Designing a nanobody against a DUF4296 domain protein

The target is a DUF4296 domain-containing protein from Sphingobacteriaceae, possibly just one domain of it. The site lies mostly on helices, with a short stretch of loop, and mixes hydrophobic and charged side chains.

Target sequence: MKHIFILLLSIFMLTACRRHAAPEGILEEKQMVEVLTDLSVVDGYMATLLYSDTLRIQGKNYYATVYKNHNTSKAVFDKSMKYYSLQPVLLDSMYSKVSKRLEAKEKRLNKIYELEQRKKTLVK

Starting nanobody: QLQLVESGGGLVQAGGSLRLSCTASGSTRIMGWFRQGPGKEREFVAVIIIMLDRTYYVDSVKGRFTISRDNAKNTLYLQMNSLKSEDTAVYYCAALASYDDGTVYWGKGTRVTVSS

Folding the sequences together gives this model.
């Protein structure tokens, strides 16, 4: 009896997740998180750059590279962002995942930087 | 297209505080503050990536300045504490609106003068 109830609950949870699949032409949640993470890396880089037309042109190339690397496009991303923006609880969850991915990247880079500085200090 | 309106500048004594405001006419995803002191080039002060609530500051203002946002009002703030004479500048609000390019929108600026 108990095992049957647990099995039925598990099946229900899996069915619920499958029924939340993104509509045609909309990035799935996982892919959207990955794209947003890489767009946010570009955003961090751009936030430190100068405010010229040359930098605007460079910015276009960086964002376009993100879309290309994820086999998507600005048009599909924009549709997806509009779709997820109407679901604030889900969108907050996705941005929380983006923030955790960015934090992990920063921790790895800081650790590499510290090890390189220690290596330089110990070398005579 | 995107309009940015700054306010809150003024004259203040060294050690004092000011809060700058910048209201955007539409959605933004990155907003920040830049400043241009007398005879100097425009320099980065602080930035916020809005949806991630991640902030970055130039080293000279860390611990003294705080950037924040009221999403309901589309308004960016810069709380400036422990002001120094070298903080004297015109402060400009800047914003990025979309993921399609690196176009930066600028406000007209608000003047901050720190006297000793």
């Amino acid at each position: 009896m108990k095992h049957i109830f647990i099995l039925l609950l598990s099946i229900f949870m899996l069915t619920a997740c499958r029924r939340h699949a993104a509509p045609e032409g909309i990035l799935e949640e996982k892919q959207m998180v990955e794209v947003l993470t890489d767009l946010s890396v570009v955003d961090g880089y751009m936030a430190t750059l100068l405010y010229s037309d040359t930098l605007r042109i460079q910015g276009k190339n960086y964002y376009a590279t993100v879309y290309k690397n994820h086999n998507t496009s600005k048009a599909v991303f924009d549709k997806s962002m509009k779709y997820y923006s109407l679901q604030p609880v889900l969108l907050d969850s996705m941005y929380s995942k983006v923030s955790k991915r960015l934090e992990a990247k920063e921790k790895r880079l800081n650790k590499i930087y510290e090890l390189e500085q220690r290596k330089k200090t110990l070398v005579k | 297209q995107l309009q940015l309106v700054e306010s809150g500048g003024g004259l203040v004594q060294a050690g004092g505080s000011l809060r700058l405001s910048c209201t955007a006419s539409g959605s933004t995803r990155i907003m920040g503050w830049f400043r241009q002191g007398p005879g100097k080039e425009r320099e980065f002060v602080a930035v916020i990536i809005i949806m991630l609530d991640r902030t970055y500051y130039v080293d000279s203002v860390k611990g003294r300045f705080t950037i924040s946002r009221d999403n309901a009002k589309n308004t960016l703030y810069l709380q400036m504490n422990s002001l120094k004479s070298e903080d004297t500048a015109v402060y400009y609000c800047a914003a990025l609106a979309s993921y399609d390019d690196g176009t930066v929108y600028w406000g007209k600026g608000t003047r901050v003068t720190v006297s000793s």

All structures and shifts in binding here are computed, and none has been checked by experiment. Residues are numbered sequentially along each chain, not by an antibody scheme. Each mutant is made from the best binder so far, called the template, and compared with it.

1. Q: Binder Asp101 rests against target Lys60. What does D101W do?

A: The mutant ranks worse, and the template stays. Trp101 cannot be placed reliably, so the reason is uncertain, though losing a negative charge beside a lysine may contribute.

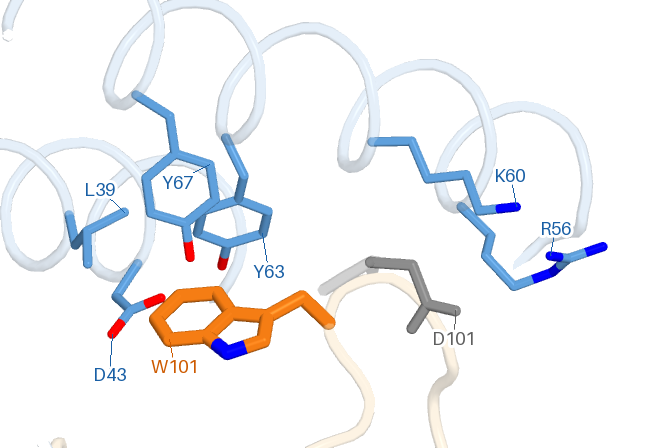
D101W is overlaid on the template's pose near target Lys60 and Tyr63, with the old side chain gray, the new one orange and target residues blue. Here and below, any dashes link polar atoms that lie close in one sampled model; some don't hold up in repeat predictions, and the text doesn't count them.

2. Q: Binder Ile49 only grazes target Ser40, Asp43 and Gly44. Does I49H matter?

A: Predicted affinity is about the same, so isoleucine stays. Histidine just brushes target Ser40 and Asp43, which suggests that neither side chain contributes much in this template.

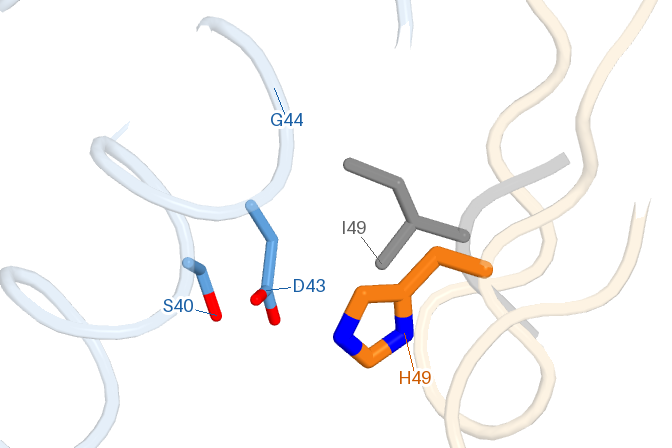
I49H is shown with target Ser40, Asp43 and Gly44.

3. Q: Binder Gly102 lies in faint contact with target Met46, Arg56, Gly59, Lys60 and Tyr63. What follows from G102I?

A: The substitution is predicted to stabilize the complex, and this mutant becomes the template. Ile102 lies against target Arg56 and Lys60, with a backbone hydrogen bond to Arg56. Binder Ile49 now presses on target Asp43, while binder Tyr99 loses a backbone hydrogen bond to target Tyr67 and binder Asp101 leaves target Lys60. Covering the hydrocarbon stems of arginine and lysine probably outweighs these losses.

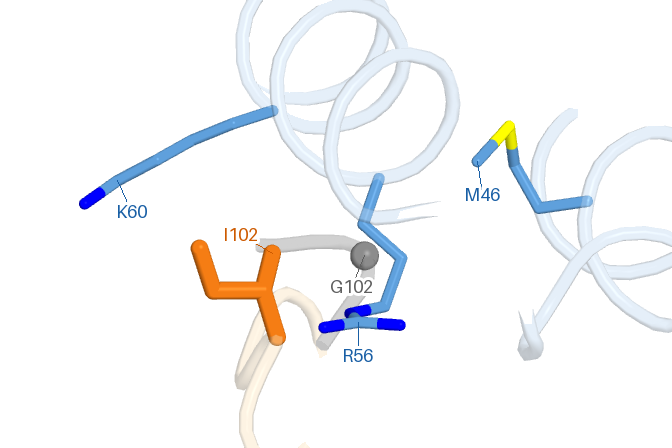
G102I is shown with target Met46, Arg56 and Lys60.

4. Q: Binder Leu52 nestles among target Tyr95, Val98, Ser99 and Leu102. How does L52Q fare?

A: It is expected to be a weaker binder and is dropped. Glutamine gives up that patch for a hydrogen bond to the backbone of target Ser40. Binder Ile102 reaches target Met46, but binder Val47 loses target Ala47. One polar bond apparently cannot replace the hydrophobic packing.

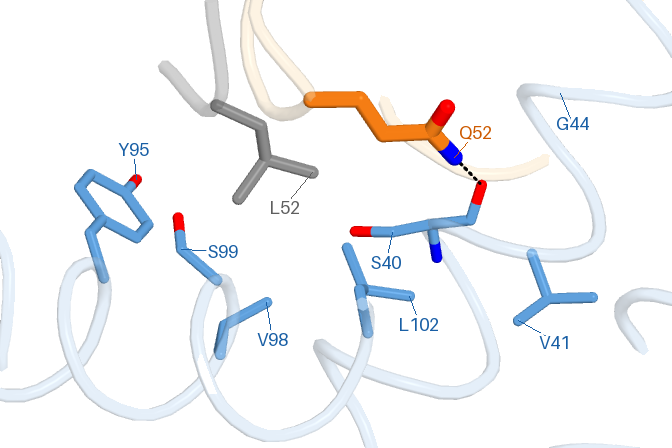
L52Q appears among target Ser40, Tyr95, Val98, Ser99 and Leu102.

5. Q: Binder Val47 sits on target Ala47. What happens with the longer side chain of V47M?

A: Predicted affinity is lower, and valine is kept. Methionine still meets the alanine, but binder Ile49 comes away from target Asp43. The extra length may disturb the neighbouring fit.

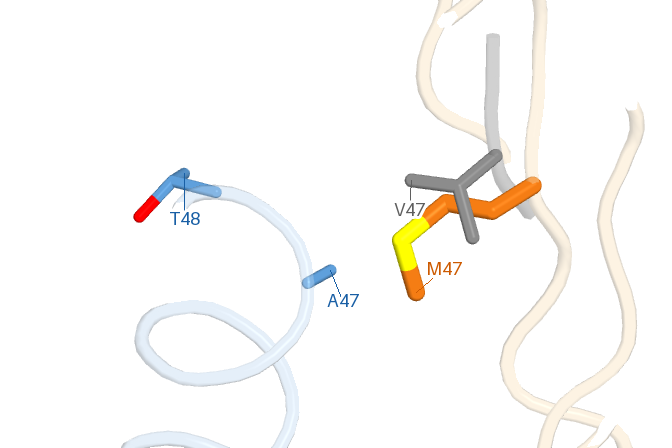
V47M is shown beside target Ala47 and Thr48.

6. Q: Binder Ile102 contacts target Arg56 and Lys60, with a backbone hydrogen bond to the arginine. How does I102Y compare?

A: It is inferior by the score, so isoleucine remains. Tyrosine lies against target Lys60 and Tyr63 but loses both interactions with Arg56. Binder Tyr99 gains a hydrogen bond to target Asp43, while binder Asp100 loses its salt bridge to target Lys74. The ring probably shifts this binder loop.

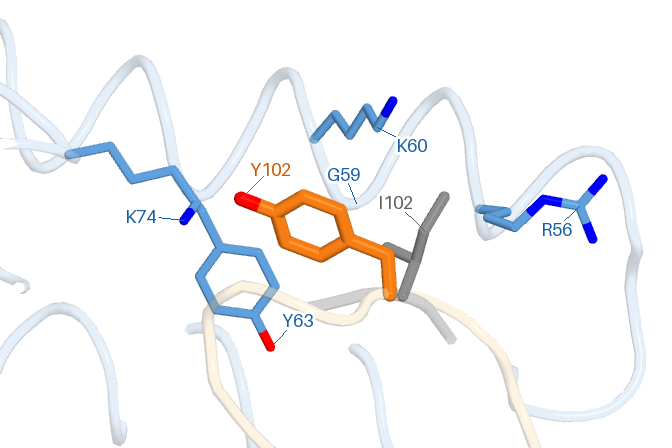
I102Y appears with target Arg56, Lys60, Tyr63 and Lys74.

7. Q: L52F puts an aromatic ring where the binder's leucine meets target Tyr95, Val98, Ser99 and Leu102. What is the effect?

A: The mutant ranks worse and is set aside. Phenylalanine keeps target Val98 and Leu102 and adds Ser40, but loses Tyr95 and Ser99. Shape seems to matter here as well as hydrophobicity.

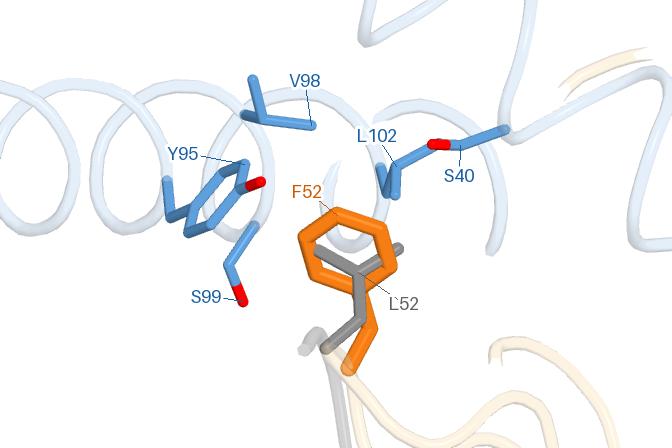
L52F is drawn with target Ser40, Tyr95, Val98, Ser99 and Leu102.

8. Q: What does V47H do at the contact between binder Val47 and target Ala47?

A: It is predicted to destabilize the complex and is not kept. Like methionine, histidine preserves that contact while binder Ile49 loses target Asp43. Two chemically different residues giving the same pattern points to size as the likely problem.

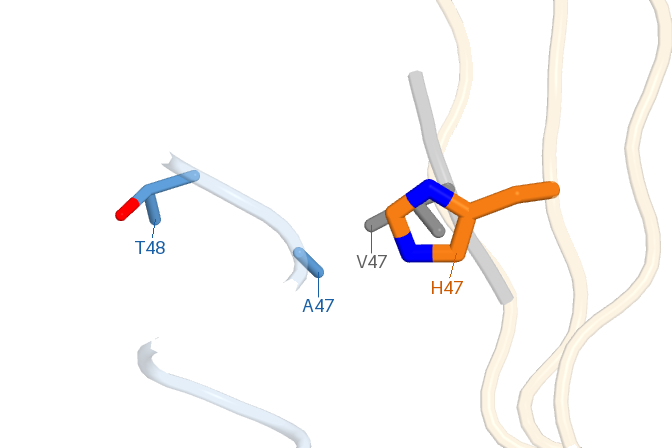
V47H is shown beside target Ala47 and Thr48.

9. Q: Binder Met51 leans on target Tyr95. What comes of M51E?

A: A weaker binder is expected, and the template is unchanged. Glutamate still touches the tyrosine, but it brings a negative charge close to target Asp92, which probably repels it.

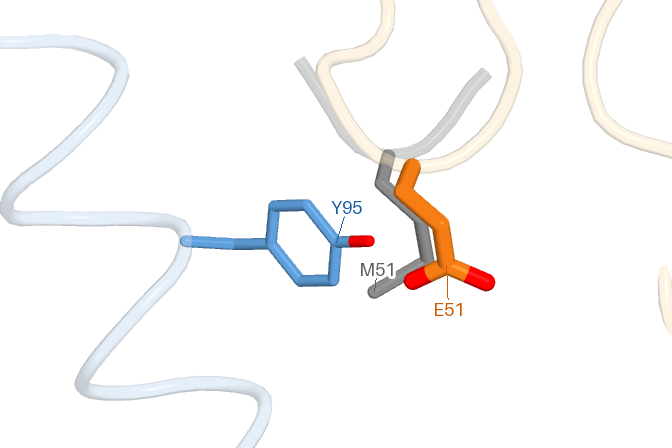
M51E is shown with target Tyr95.

10. Q: Binder Asp100 contacts target Tyr63 and Lys74, forming a salt bridge with the lysine. How does D100V rank?

A: It ranks worse, so aspartate stays. Valine touches target Lys74 but cannot pair with its charge. A new contact between binder Ile102 and target Tyr63 apparently does not compensate.

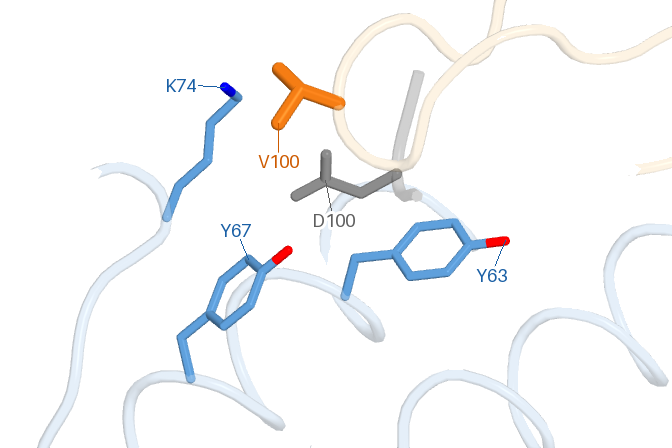
D100V appears with target Tyr63, Tyr67 and Lys74.

11. Q: L52K places a charge where binder Leu52 contacts target Tyr95, Val98, Ser99 and Leu102. What results?

A: Predicted affinity is lower, and leucine is retained. Lysine finds no lasting contact with the target, probably because its charged tip favors water over this largely nonpolar patch.

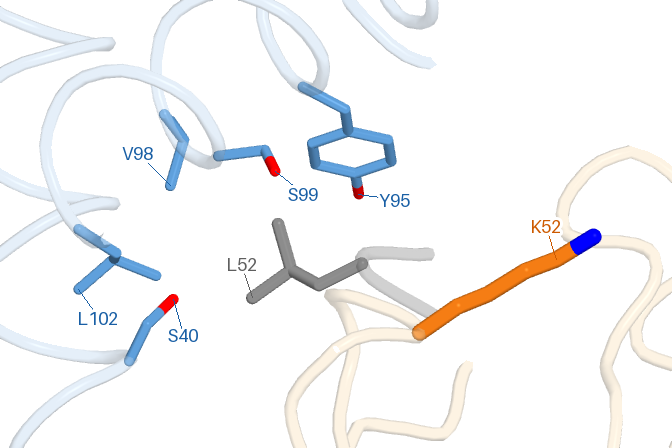
L52K is drawn with target Tyr95, Val98, Ser99 and Leu102.

12. Q: Binder Arg29 forms a salt bridge with target Asp43. What does the neutral, polar substitution R29Q do?

A: This mutant is far inferior by the score and is discarded. Gln29 has no dependable modelled position, so its contacts are unknown. Losing the positive partner of target Asp43 is a plausible cause.

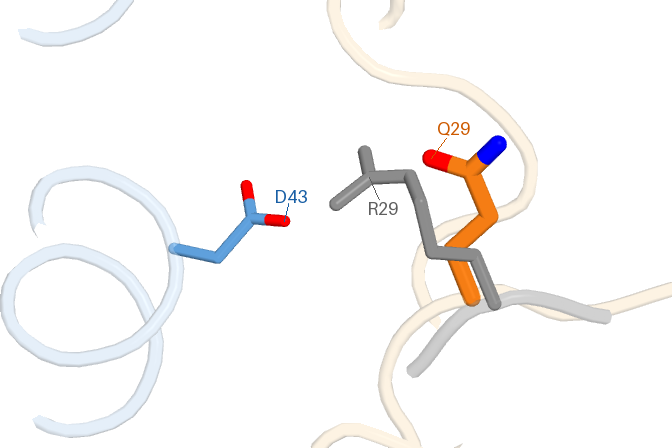
R29Q is shown with target Asp43.

13. Q: M51P replaces the binder's flexible methionine against target Tyr95 with a rigid ring. How does it fare?

A: Predicted affinity is higher, making this mutant the template. Proline keeps the tyrosine contact, binder Ile49 gains target Ala47, and binder Arg54 gains a hydrogen bond to the backbone of target Ser40. Proline may hold the loop in a shape that seats its neighbours more closely.

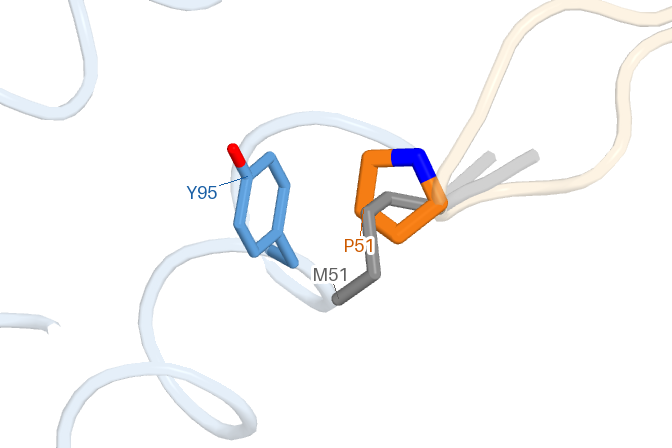
M51P is shown with target Tyr95.

14. Q: Binder Ile49 now rests on target Asp43 and Ala47. What is the effect of I49N?

A: The substitution is predicted to destabilize the complex and is dropped. Asparagine only skims target Asp43. Binder Ile30 loses target Ala47, binder Leu52 loses target Ser99, and binder Arg54 loses its bond to target Ser40. A smaller polar residue seems unable to support this packing, which was less developed when histidine was tolerated here.

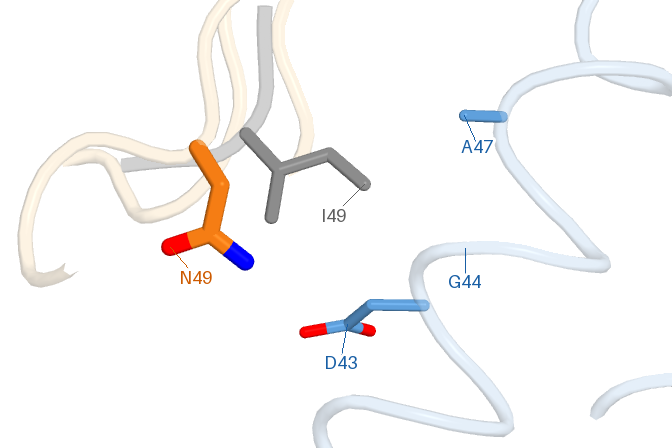
I49N appears with target Asp43, Gly44 and Ala47.

15. Q: Binder Tyr99 lies against target Leu39, Tyr63 and Phe77. What happens with Y99R?

A: The mutant is far superior by the score and becomes the template. Arginine loses target Phe77 but keeps Leu39 and Tyr63 and forms a salt bridge with Asp43. Binder Ile30 gains target Met46, and binder Asp100 gains a backbone hydrogen bond to target Lys60. Binder Leu96 takes over from Ile102 in packing against target Arg56. Arginine probably suits this spot because its stem fits the hydrophobic surface while its tip reaches the acid.

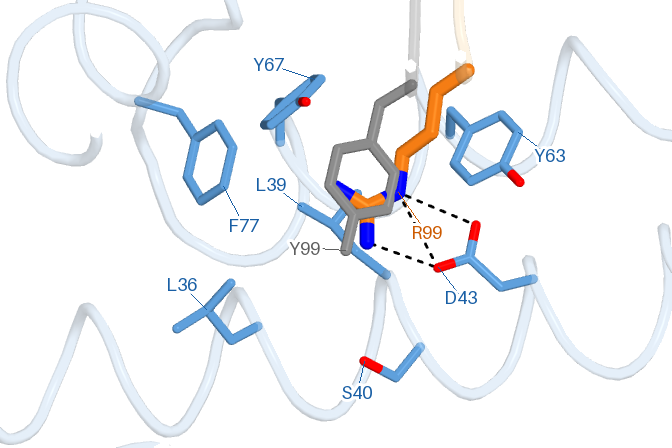
Y99R is drawn with target Leu39, Asp43, Tyr63 and Phe77.

16. Q: Binder Ile102 now touches target Ile57 and Lys60 and retains its backbone hydrogen bond to target Arg56. Does I102L change the ranking?

A: It ranks about the same, and the template stays. Leucine keeps that bond and contacts target Met46, Arg56 and Lys60, while binder Asp100 loses its backbone bond to that lysine. Either branched aliphatic residue appears to fit.

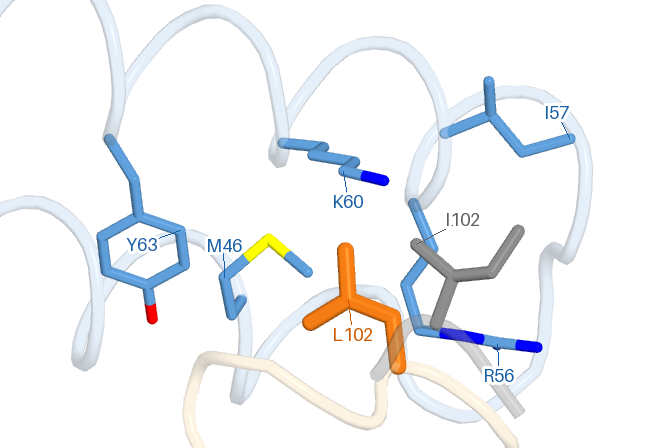
I102L appears with target Met46, Arg56, Ile57 and Lys60.

17. Q: Binder Pro51 sits against target Tyr95. What follows from P51Y?

A: The mutant is expected to be a weaker binder, so proline remains. The new tyrosine contacts target Asp43 and Tyr95 and hydrogen-bonds to target Ser40 and Asp43, and binder Arg29 gains a hydrogen bond to target Tyr63. However, binder Ile30 loses target Met46 and Leu50, and binder Ile49 loses target Ala47. The lost hydrophobic packing likely outweighs the added polar bonds.

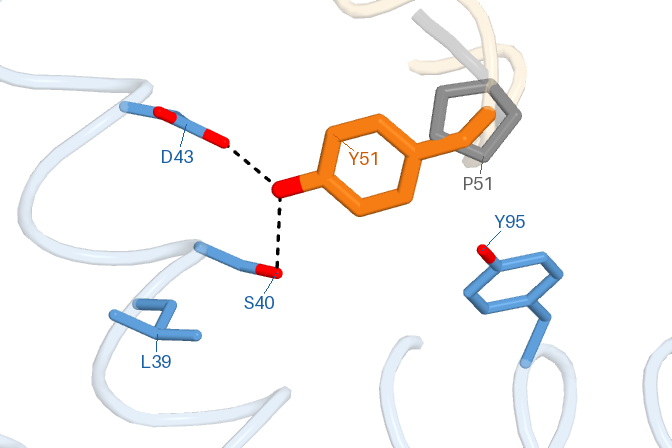
P51Y is drawn with target Ser40, Asp43 and Tyr95.

18. Q: Binder Ile49 contacts target Asp43 and Ala47. What does moving its branch point through I49L do?

A: Predicted affinity is essentially unchanged, and isoleucine is kept. Leucine meets the same residues, suggesting that similar nonpolar bulk is enough.

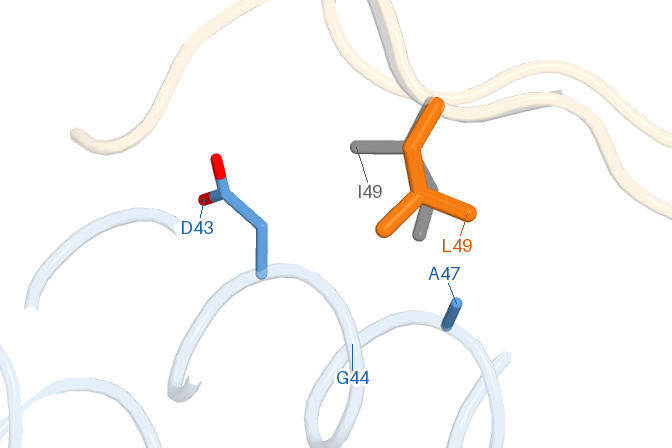
I49L is shown with target Asp43, Gly44 and Ala47.

19. Q: Binder Tyr56 hydrogen-bonds to target Glu106. How does Y56D compare?

A: It is roughly level with the template by the score and is not adopted. Aspartate makes no persistent target contact, while binder Ile102 regains packing against target Arg56. The hydrogen bond may be worth little, or that gain may offset its loss.

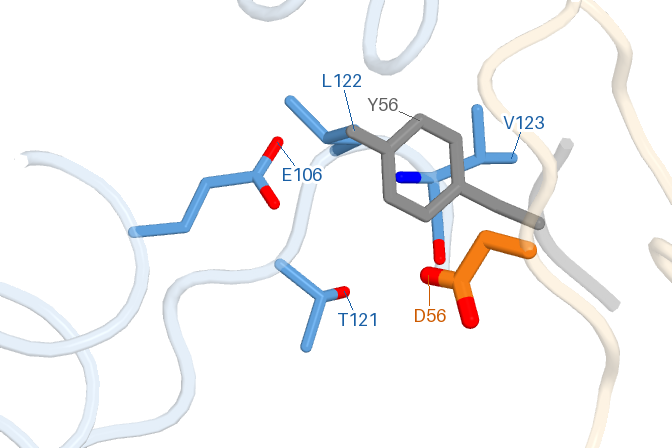
Y56D appears with target Glu106, Thr121, Leu122 and Val123.

The best design carries G102I, M51P and Y99R. It ranks far better than the starting nanobody, and its interface is predicted with confidence.

Final sequence: QLQLVESGGGLVQAGGSLRLSCTASGSTRIMGWFRQGPGKEREFVAVIIIPLDRTYYVDSVKGRFTISRDNAKNTLYLQMNSLKSEDTAVYYCAALASRDDITVYWGKGTRVTVSS

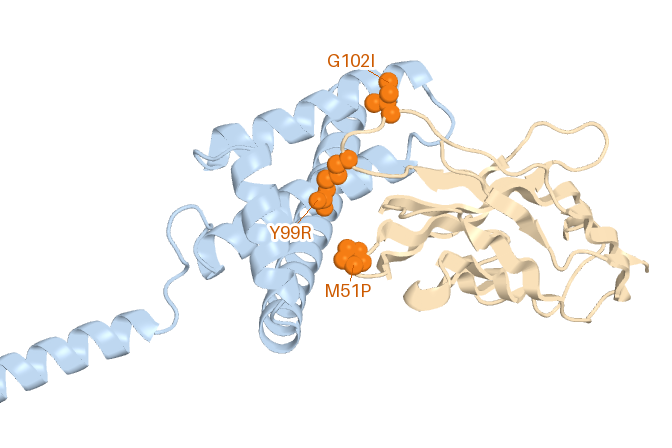
The final complex shows the target in pale blue and the binder in pale orange, with the side chains from G102I, M51P and Y99R as orange spheres.

The predictions favor a binder that offers positive charge to target Asp43. Both large changes involve an arginine at this acid: a loss on removing binder Arg29 from an earlier template, and a gain on adding binder Arg99, which holds the salt bridge in the final model. They also favor binder Asp100 opposite target Lys74.

Around these charges, the predictions favor closely fitted nonpolar side chains on the binder: leucine at 52 for the patch around target Tyr95 and Val98, proline at 51, a compact valine at 47, and isoleucine or leucine at 49 and 102. Binder Tyr56 appears replaceable. Binder Ile30, Phe34 and Trp106 help cover the target's Leu50 and Tyr51 loop, and binder Arg54 pairs with target Glu106, although no substitution tests these.

The predictions disfavor glutamine, lysine or phenylalanine at binder position 52, larger residues at 47, asparagine at 49, tyrosine at 51 or 102, and a negative charge near target Asp92. They also caution against adding hydrogen bonds at the expense of existing hydrophobic packing.